# A two-helix face against maltose O-acetyltransferase

Target, maltose O-acetyltransferase from Eubacteriales: MKLQNKIWHVGWIIKKFFYKLIYGNKIDIPQSVTFRSGFKVLLEENANIVIGERVFFNNGCSMTAMNRITIGKNSIFGENVKIYDHNHVFKKIPMAIAEQGFKIGTVSIGDNCWIGSNVILLKGANIGNNCVVAAGSIVDYDVPDNCILKRNGKIEKIVVDD

Binder, the 89-residue minibinder that serves as the first incumbent: DDESDEVAEQFRDQLDKAVDRGELSPESARELFRKFQEAKRGLENGDLEELVKLVNAVNAVLAKEPVSKESREDLFALMQEMQDIAEAK

Folding the sequences together gives this model.
């Protein structure tokens, strides 16, 4: 018996079930999605998260949605990736937080993407299909289909050769 | 370097275990390891194109062969470790 395998598989099932109980139809995490330790999801009242088949999240990945986060199938996330579809509005002290405390948008990641470790995806990030995002990137802009986002911020088209 | 070579050895070991468990054909294992080595060399030269090809090859194998979720997770984690080592230079 692969007791260790059963423990890992049960952990995925339990956590997915727990999120479905709390958030209902606001989140759908397919059975084929896997994640390692520390996976965290927080959805605010009107938020929605959609995750495609066969997505993988390495250790320490988290998402906080106030509107919409979508992730396409087969996309792979390195360690400690953070996804936020919003930013706090910052005001100078001693002023209290403003009534409009957040700027809210969306984050979209397409199919078959490779997101490196320690990437932060912020509102306005629109990563197309078949992209690679270098580890440590902070993204709040569009990356077209079939592109590499390098650590220096340069976007290069992937030349497909068979 | 020693760290990068160790990750490559671990990747080969995971492929071999998957073959021994009937999760992966020997032919697919050889092809994935070849592409892993190409991706490793590309990353050492700042080139991510071979990593893209490796990711696509792994996803294609995962769609067609009975690779377990545990094996899939381990293979992807080693590919990420390969990238992290190369990009830390």
């Amino acid at each position: 018996m692969k007791l260790q395998n059963k423990i890992w598989h049960v952990g995925w099932i339990i956590k997915k079930f727990f999120y479905k109980l709390i958030y209902g139809n606001k989140i759908d995490i397919p059975q084929s999605v896997t994640f390692r330790s520390g996976f965290k999801v927080l959805l605010e009242e009107n938020a929605n998260i959609v995750i495609g088949e066969r997505v993988f999240f390495n250790n320490g990945c988290s998402m906080t949605a106030m509107n919409r986060i979508t992730i396409g199938k087969n996309s792979i996330f390195g360690e400690n990736v953070k996804i936020y579809d919003h930013n706090h509005v910052f005001k100078k002290i001693p002023m209290a937080i403003a009534e409009q405390g957040f700027k809210i948008g969306t984050v979209s990641i397409g199919d078959n993407c490779w997101i490196g470790s320690n990437v932060i995806l912020l509102k306005g990030a629109n990563i197309g299909n078949n992209c690679v995002v270098a580890a440590g990137s902070i993204v709040d802009y569009d990356v077209p289909d079939n592109c590499i986002l390098k650590r220096n911020g340069k976007i290069e088209k992937i030349v497909v050769d068979d | 370097d020693d760290e990068s070579d160790e990750v490559a050895e671990q990747f080969r070991d995971q492929l071999d275990k998957a073959v021994d468990r009937g999760e992966l054909s020997p032919e697919s294992a050889r092809e994935l390891f070849r592409k892993f080595q190409e991706a490793k060399r590309g990353l050492e030269n700042g080139d991510l194109e071979e990593l893209v090809k490796l990711v696509n090859a792994v996803n294609a194998v995962l769609a067609k062969e009975p690779v377990s979720k545990e094996s899939r997770e381990d293979l992807f984690a080693l590919m990420q470790e390969m990238q992290d080592i190369a990009e830390a230079k």

The target belongs to a family of enzymes that move an acetyl group from acetyl-CoA onto sugars. The binder meets it with its third and fourth helices. On the target's side, the site combines a helical patch (Asn5, Trp8, His9, Trp12), loops carrying Arg36, Phe56, Ile76 and Trp114, and a greasy edge formed by Val132, Ile148 and Ile158.

In the starting model, binder Leu51, Val55 and Met79 rest on target Trp114, while binder Leu48 and Val52 cover the greasy edge. Charge frames this core: binder Lys53 pairs with target Asp161, and binder Glu73 and Asp74 both pair with target Arg36.

Nothing here was tested at the bench; the structures and the effects on binding alike are a model's predictions. Each variant is compared with the incumbent, the best design so far.

## 1. p.Lys69Gln/p.Glu73Ile

This double substitution on helix 4 brings a predicted loss, and the incumbent stays. Lys69 lies against target Trp12 and Thr34 and its side chain hydrogen-bonds to the backbone of Gln31; Glu73 packs on Arg36 and Phe56 and forms a salt bridge with Arg36. The variant's complex is not modelled with confidence, so its new contacts can't be read. Both substitutions remove a charge, and isoleucine cannot pair with Arg36, which may contribute. The two effects can't be separated.

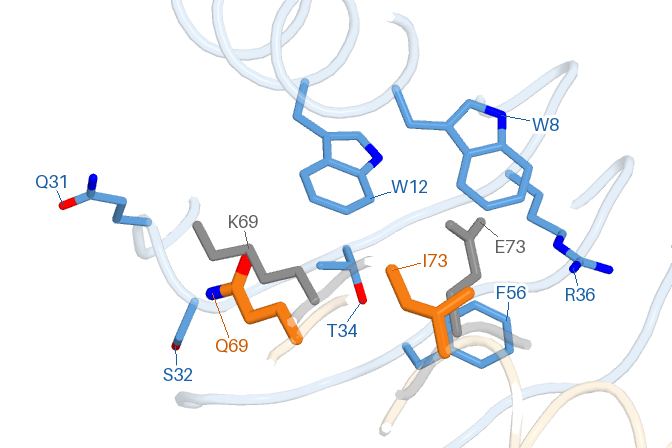
Close-up of p.Glu73Ile and p.Lys69Gln with target Trp8, Trp12, Gln31, Ser32, Thr34, Arg36 and Phe56; old side chains are gray, new ones orange, target residues blue. The close-ups each come from a single predicted structure, whose polar contacts are dashed; the description keeps to bonds found in a majority of the models.

## 2. p.Glu70Arg/p.Glu87Ile

The variant scores below the incumbent, which is kept. Glu70 packs on target Asn5. Near the far end of the same helix, Glu87 reaches the backbone of target Ala135 with its side chain, while its own backbone hydrogen-bonds to Arg151. No reliable pose emerges for the variant. Replacing Glu87 takes away a negative charge near a target arginine, a plausible cost, but the reversed charge at position 70 could equally be responsible.

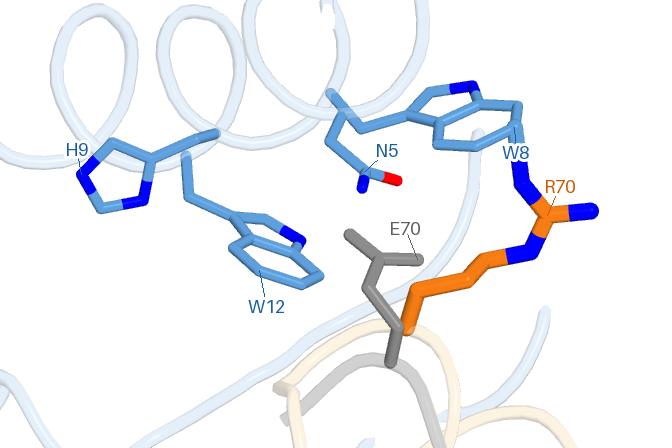
Close-up of p.Glu70Arg with target Asn5, Trp8, His9 and Trp12.

## 3. p.Asn59Leu

For this single substitution on helix 3, predicted affinity falls, so Asn59 remains. Asparagine packs on target Asn74, a polar neighbour. Leucine can offer that residue no hydrogen bond, which may matter in this background, though the model is too unsure of the variant's pose to show what replaces the old contact.

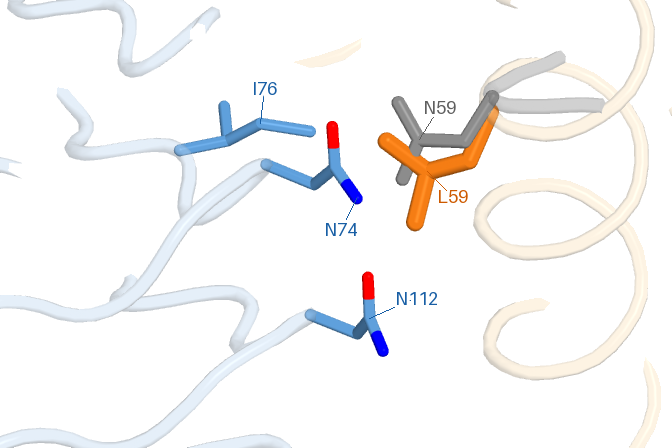
Close-up of p.Asn59Leu, laid onto the earlier design's pose, with target Asn74, Ile76 and Asn112.

## 4. p.Val55His/p.Lys69Asp

A large predicted gain follows, and both substitutions are carried forward. Val55 packs only on target Trp114. His55 keeps that contact, adds packing on Ile76 and Asn112, and hydrogen-bonds through its side chain to the backbone of Asn74. Asp69, by contrast, makes only marginal contact where Lys69 had packed and hydrogen-bonded. The contacts therefore point towards histidine, an aromatic side chain that can also hydrogen-bond, but the pair was changed together and the credit stays shared.

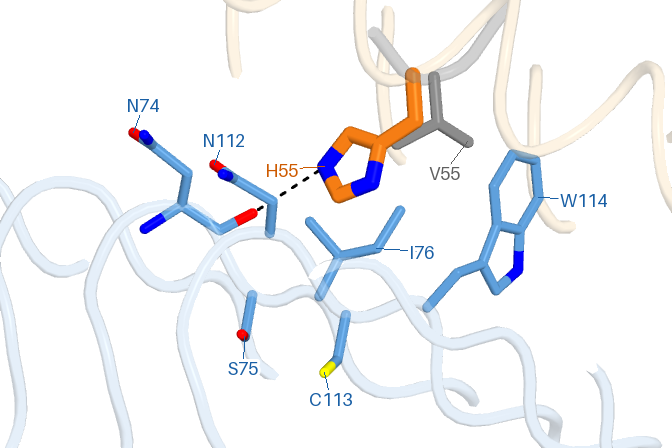
Close-up of p.Val55His with target Asn74, Ser75, Ile76, Asn112, Cys113 and Trp114.

## 5. p.His55Pro

Predicted affinity drops sharply, and the incumbent keeps His55. That histidine packs on target Ile76, Asn112 and Trp114 and holds the backbone of Asn74. Proline has neither the aromatic ring nor the polar side chain to do this, and it generally disrupts a helix. Either could explain the loss; the variant has no trustworthy pose to choose between them.

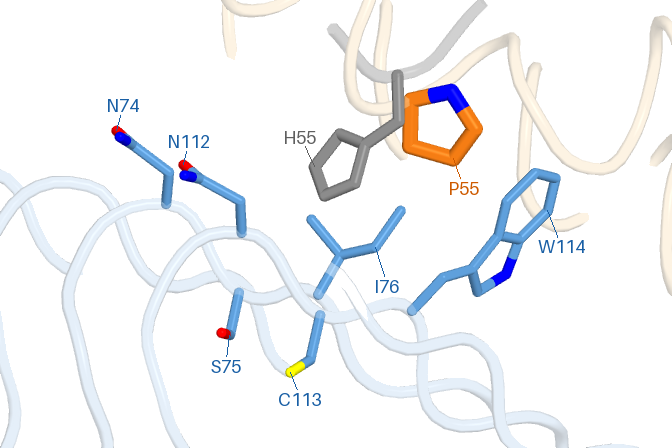
Close-up of p.His55Pro with target Asn74, Ser75, Ile76, Asn112, Cys113 and Trp114.

## 6. p.Phe76Met/p.Glu87Gln

This variant scores below the incumbent and is set aside. Met76 still packs on target Phe56 and Ile76, as Phe76 does. Gln87 loses the hydrogen bonds to Ala135 and Arg151, keeping only slight contact. Nearby, binder Gln80 gives up its packing on Trp114 and its bond to the backbone of Phe77, while gaining contacts with Gly78 and Ser117. Methionine's lack of an aromatic ring against Phe56 may hurt, but the change at 87 is an equal suspect.

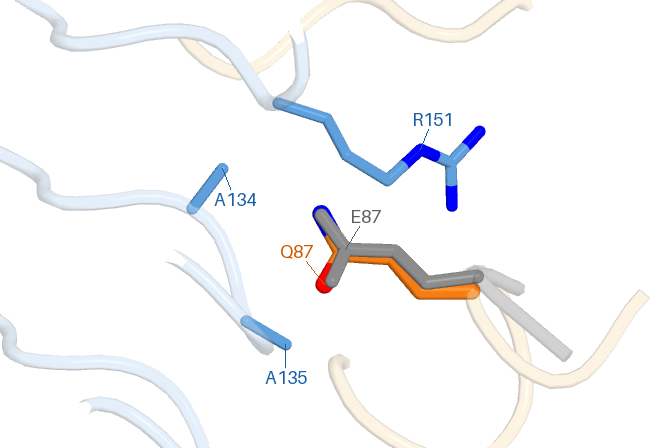
Close-up of p.Glu87Gln with target Ala134, Ala135 and Arg151.

## 7. p.His55Pro/p.Gln80Asn

The predicted loss is large, and neither substitution is kept. Proline again removes His55 and its contacts. Gln80 packs on target Phe56, Ile76 and Trp114, with hydrogen bonds to Asn58 and to the backbone of Phe77; asparagine is shorter and may not span the same ground. Because p.His55Pro alone is already predicted to be very costly, this variant says little about Asn80, and its pose is uncertain.

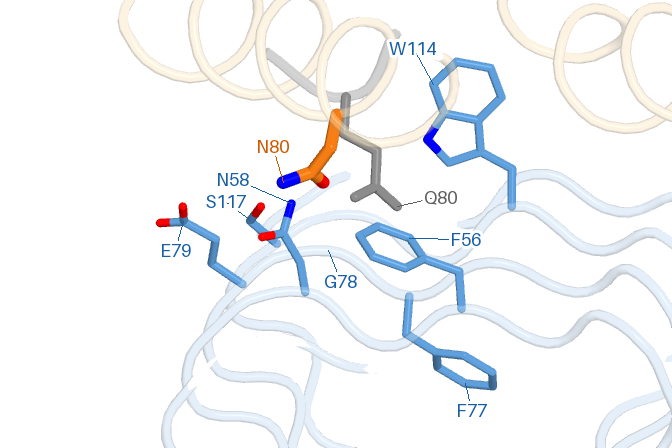
Close-up of p.Gln80Asn, laid onto the earlier design's pose, with target Phe56, Asn58, Phe77, Gly78, Glu79, Trp114 and Ser117.

## 8. p.Asp74Glu

Alone, this substitution scores above the incumbent, so Glu74 is carried forward. The negative charge is preserved, as is the salt bridge with target Arg36. Glutamate's extra length may suit that pairing better, but the contacts don't demonstrate it: the listed interaction is the same before and after, and binder Glu87 even loses its hydrogen bonds to Ala135 and Arg151.

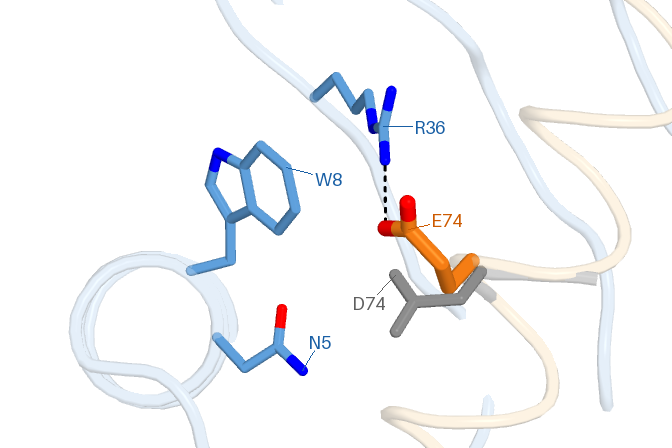
Close-up of p.Asp74Glu with target Asn5, Trp8 and Arg36.

## 9. p.Ala77Ser

Here the model gives a predicted loss, and Ala77 stays. Alanine packs on target Phe56; serine gives up that packing for a hydrogen bond to Arg36. The exchange looks reasonable on paper, yet it puts a polar group where a small greasy one had met an aromatic ring, which probably explains the drop.

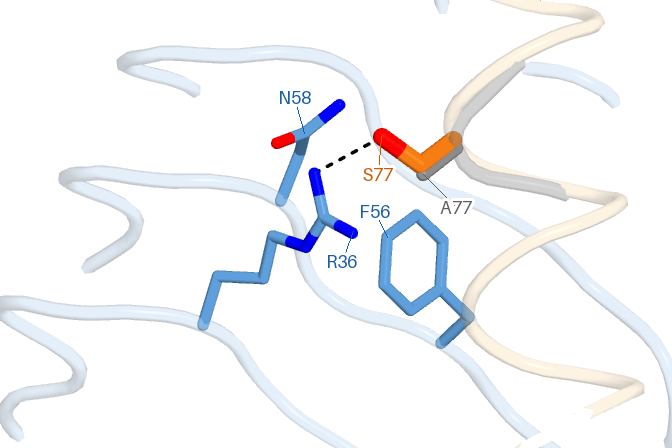
Close-up of p.Ala77Ser with target Arg36, Phe56 and Asn58.

## 10. p.Glu49Trp/p.Val52Asp

Predicted affinity falls a long way, and the incumbent is unchanged. Val52 packs on target Val132, Ile158 and Val160, while Glu49 only grazes Ile148, Ile158 and Val159. Aspartate would place a charge against that greasy edge, a likely source of trouble. The bulky Trp49 arrives with it, however, and no dependable pose shows how either residue sits.

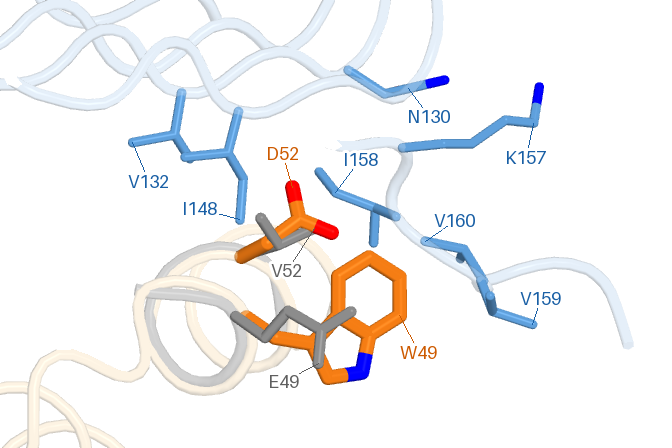
Close-up of p.Val52Asp and p.Glu49Trp, laid onto the earlier design's pose, with target Asn130, Val132, Ile148, Lys157, Ile158, Val159 and Val160.

## 11. p.Phe76Leu/p.Glu87Ala

The variant scores far below the incumbent, so both original residues stay. Leu76 touches the same target residues as Phe76, namely Phe56 and Ile76, and Ala87 retains only a faint contact with Arg151. Binder Gln80 trades packing on Ile76 for contacts with Gly78 and Trp114. As with methionine, losing the aromatic ring at position 76 may be the cost, though the contact lists don't reveal it and position 87 changed too.

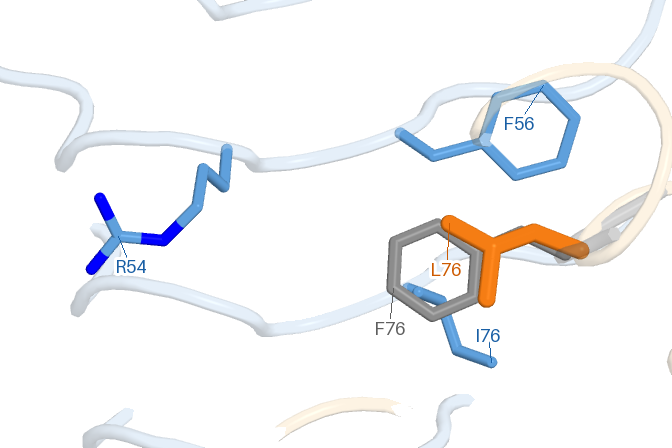
Close-up of p.Phe76Leu with target Arg54, Phe56 and Ile76.

## 12. p.Val52Ala/p.Gln80Phe

This pair yields a predicted gain, and both substitutions join the incumbent. Phe80 gives up Gln80's hydrogen bonds to Asn58 and the backbone of Phe77, but packs broadly on target Phe56, Ile76, Phe77, Gly78, Trp114 and Ile115. Ala52 keeps only light contact with Val132 and Ile158, while neighbouring binder Glu49 gains packing on Val159 and a hydrogen bond to its backbone. An aromatic side chain suits such a greasy, aromatic pocket, so Phe80 is the likelier contributor, but no variant separates the two.

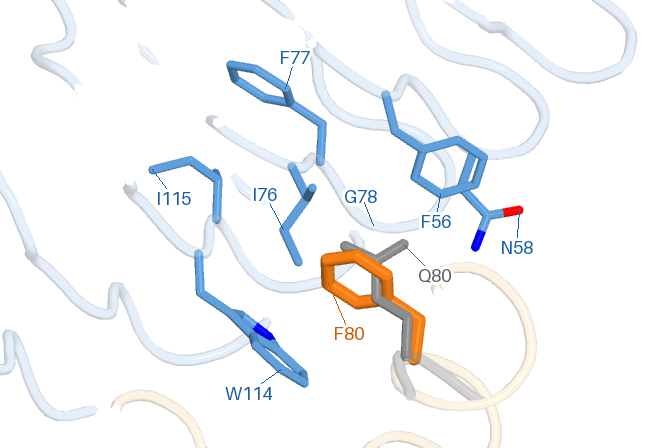
Close-up of p.Gln80Phe with target Phe56, Asn58, Ile76, Phe77, Gly78, Trp114 and Ile115.

## 13. p.Asn56Leu/p.Glu73Ala

Predicted affinity barely moves, and the incumbent is retained. Position 56 has no steady contact with the target in either form. Ala73 loses the salt bridge with target Arg36 yet still packs on Trp12, Thr34 and Phe56. That remaining packing may be enough here, unless Leu56 is offsetting a cost.

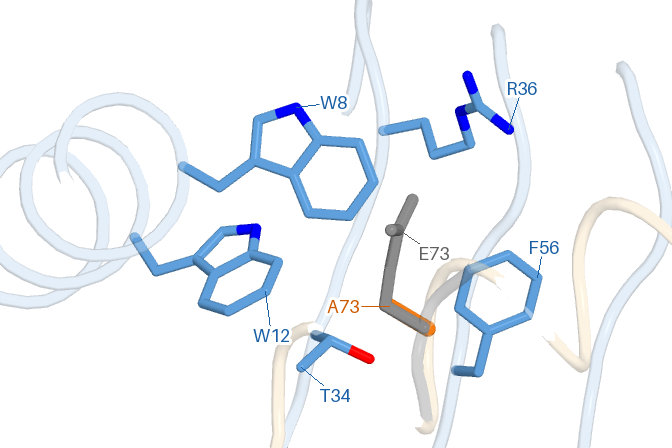
Close-up of p.Glu73Ala with target Trp8, Trp12, Thr34, Arg36 and Phe56.

## 14. p.Asn59Leu

Tried in the current background, this substitution leaves the score level with the incumbent, and Asn59 stays. Leu59 packs on target Asn74, as asparagine does, and also on Asn112. Added greasy contact may balance the lost polarity. The same change was predicted to be harmful in the starting design, so its effect appears to depend on the surrounding residues.

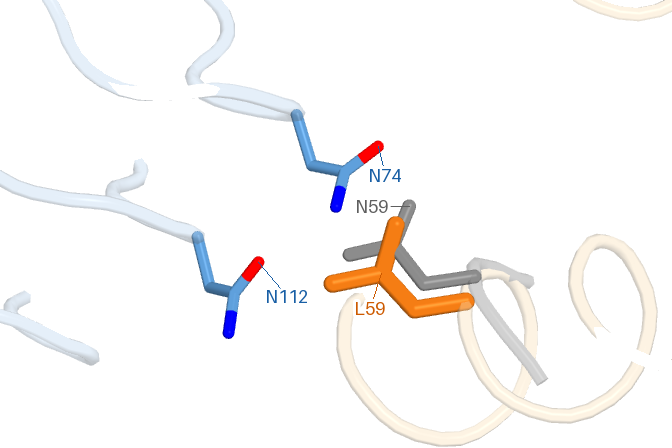
Close-up of p.Asn59Leu with target Asn74 and Asn112.

## 15. p.Glu70Tyr/p.Asp84Thr

No meaningful change is predicted, and neither substitution is adopted. Glu70 packs on target Asn5, His9 and Trp12 and hydrogen-bonds to His9; Tyr70 turns to Gln4 and Trp8 instead. Asp84 hydrogen-bonds to Ser117 but sits near the like charge of target Glu79. Thr84 relieves that repulsion while nearly losing Ser117, so gains and costs may cancel.

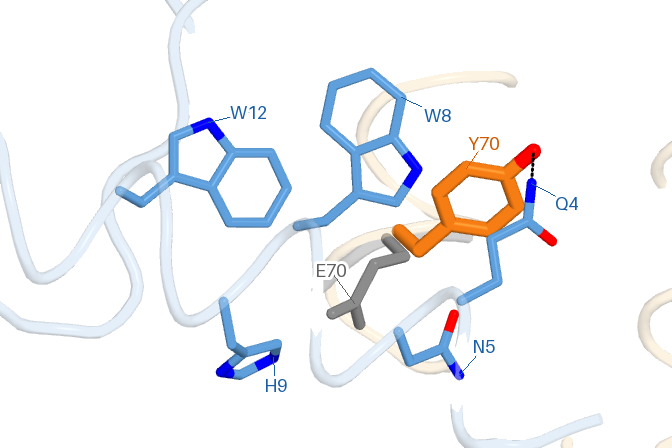
Close-up of p.Glu70Tyr with target Gln4, Asn5, Trp8, His9 and Trp12.

## 16. p.Phe80Tyr/p.Glu87Ile

The variant performs on a par with the incumbent, which remains in place. Tyr80 keeps most of phenylalanine's packing and adds side-chain hydrogen bonding to the target backbone around Ile76 to Gly78 and at Ile115. Ile87 gives up a salt bridge with Arg151 for slight contact with Ala135. The new polar contacts may offset the lost charge pair, but the variant can't confirm that balance.

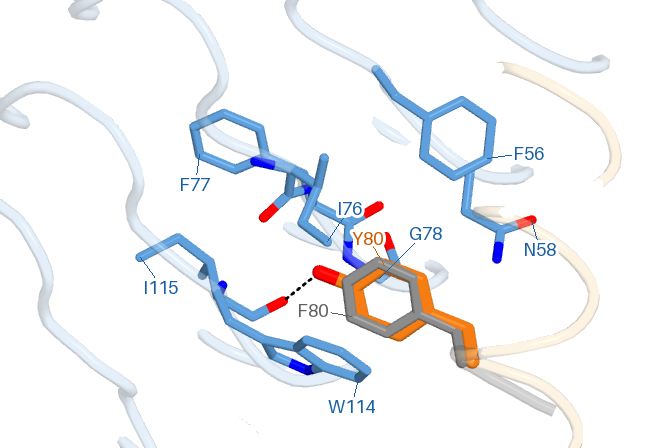
Close-up of p.Phe80Tyr with target Phe56, Asn58, Ile76, Phe77, Gly78, Trp114 and Ile115.

## The final design

The overall best is the incumbent set by p.Val52Ala/p.Gln80Phe, which also carries p.Val55His, p.Lys69Asp and p.Asp74Glu. It scores far above the starting design, and its interface is modelled with confidence.

Final binder: DDESDEVAEQFRDQLDKAVDRGELSPESARELFRKFQEAKRGLENGDLEELAKLHNAVNAVLAKEPVSDESREELFALMFEMQDIAEAK

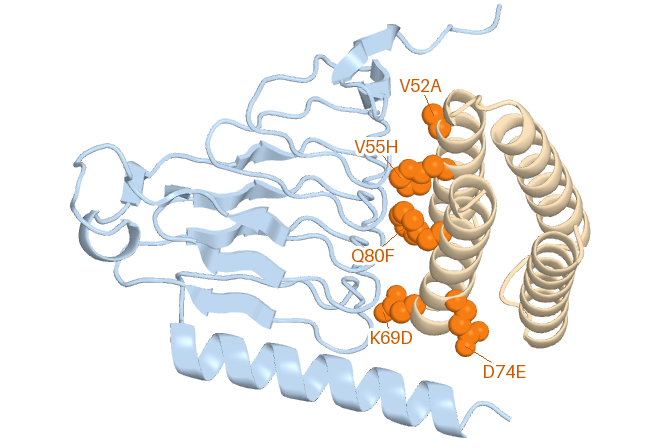
The whole final complex, with the target pale blue, the binder pale orange, and side chains that differ from the start shown as orange spheres.

## What this target wants from a binder

The predictions favor an aromatic core around target Phe56, Ile76 and Trp114. Position 80 suits a broad aromatic side chain: phenylalanine arrives with a gain and tyrosine holds level, though each came with a partner. At position 76, keep phenylalanine; methionine and leucine both accompany losses, with position 87 changed each time. Histidine at 55 combines packing with a hydrogen bond, and proline there is the clearest thing to avoid.

Small details matter beside that core. Alanine is preferred to serine at 77, and glutamate to aspartate at 74, facing Arg36; both comparisons are single substitutions. At 52, a small greasy residue is tolerated against Val132 and Ile158, whereas aspartate, tested alongside Trp49, goes with a large loss.

Other positions are more forgiving or less settled. Leucine at 59 is harmful in one background and neutral in another. Alanine at 73 and tyrosine at 70 appear tolerable in their pairings, and the value of a negative charge at 87 remains unclear. Aspartate at 69 belongs to a successful pair, but its contacts don't explain why.

Leu48, Leu51, Lys53, Arg72, Met79 and Gln83 were never varied. Their modelled contacts argue for keeping them: greasy side chains over Ile148 and Trp114, a positive charge facing Asp161, and hydrogen-bonding groups near Arg54 and Trp114.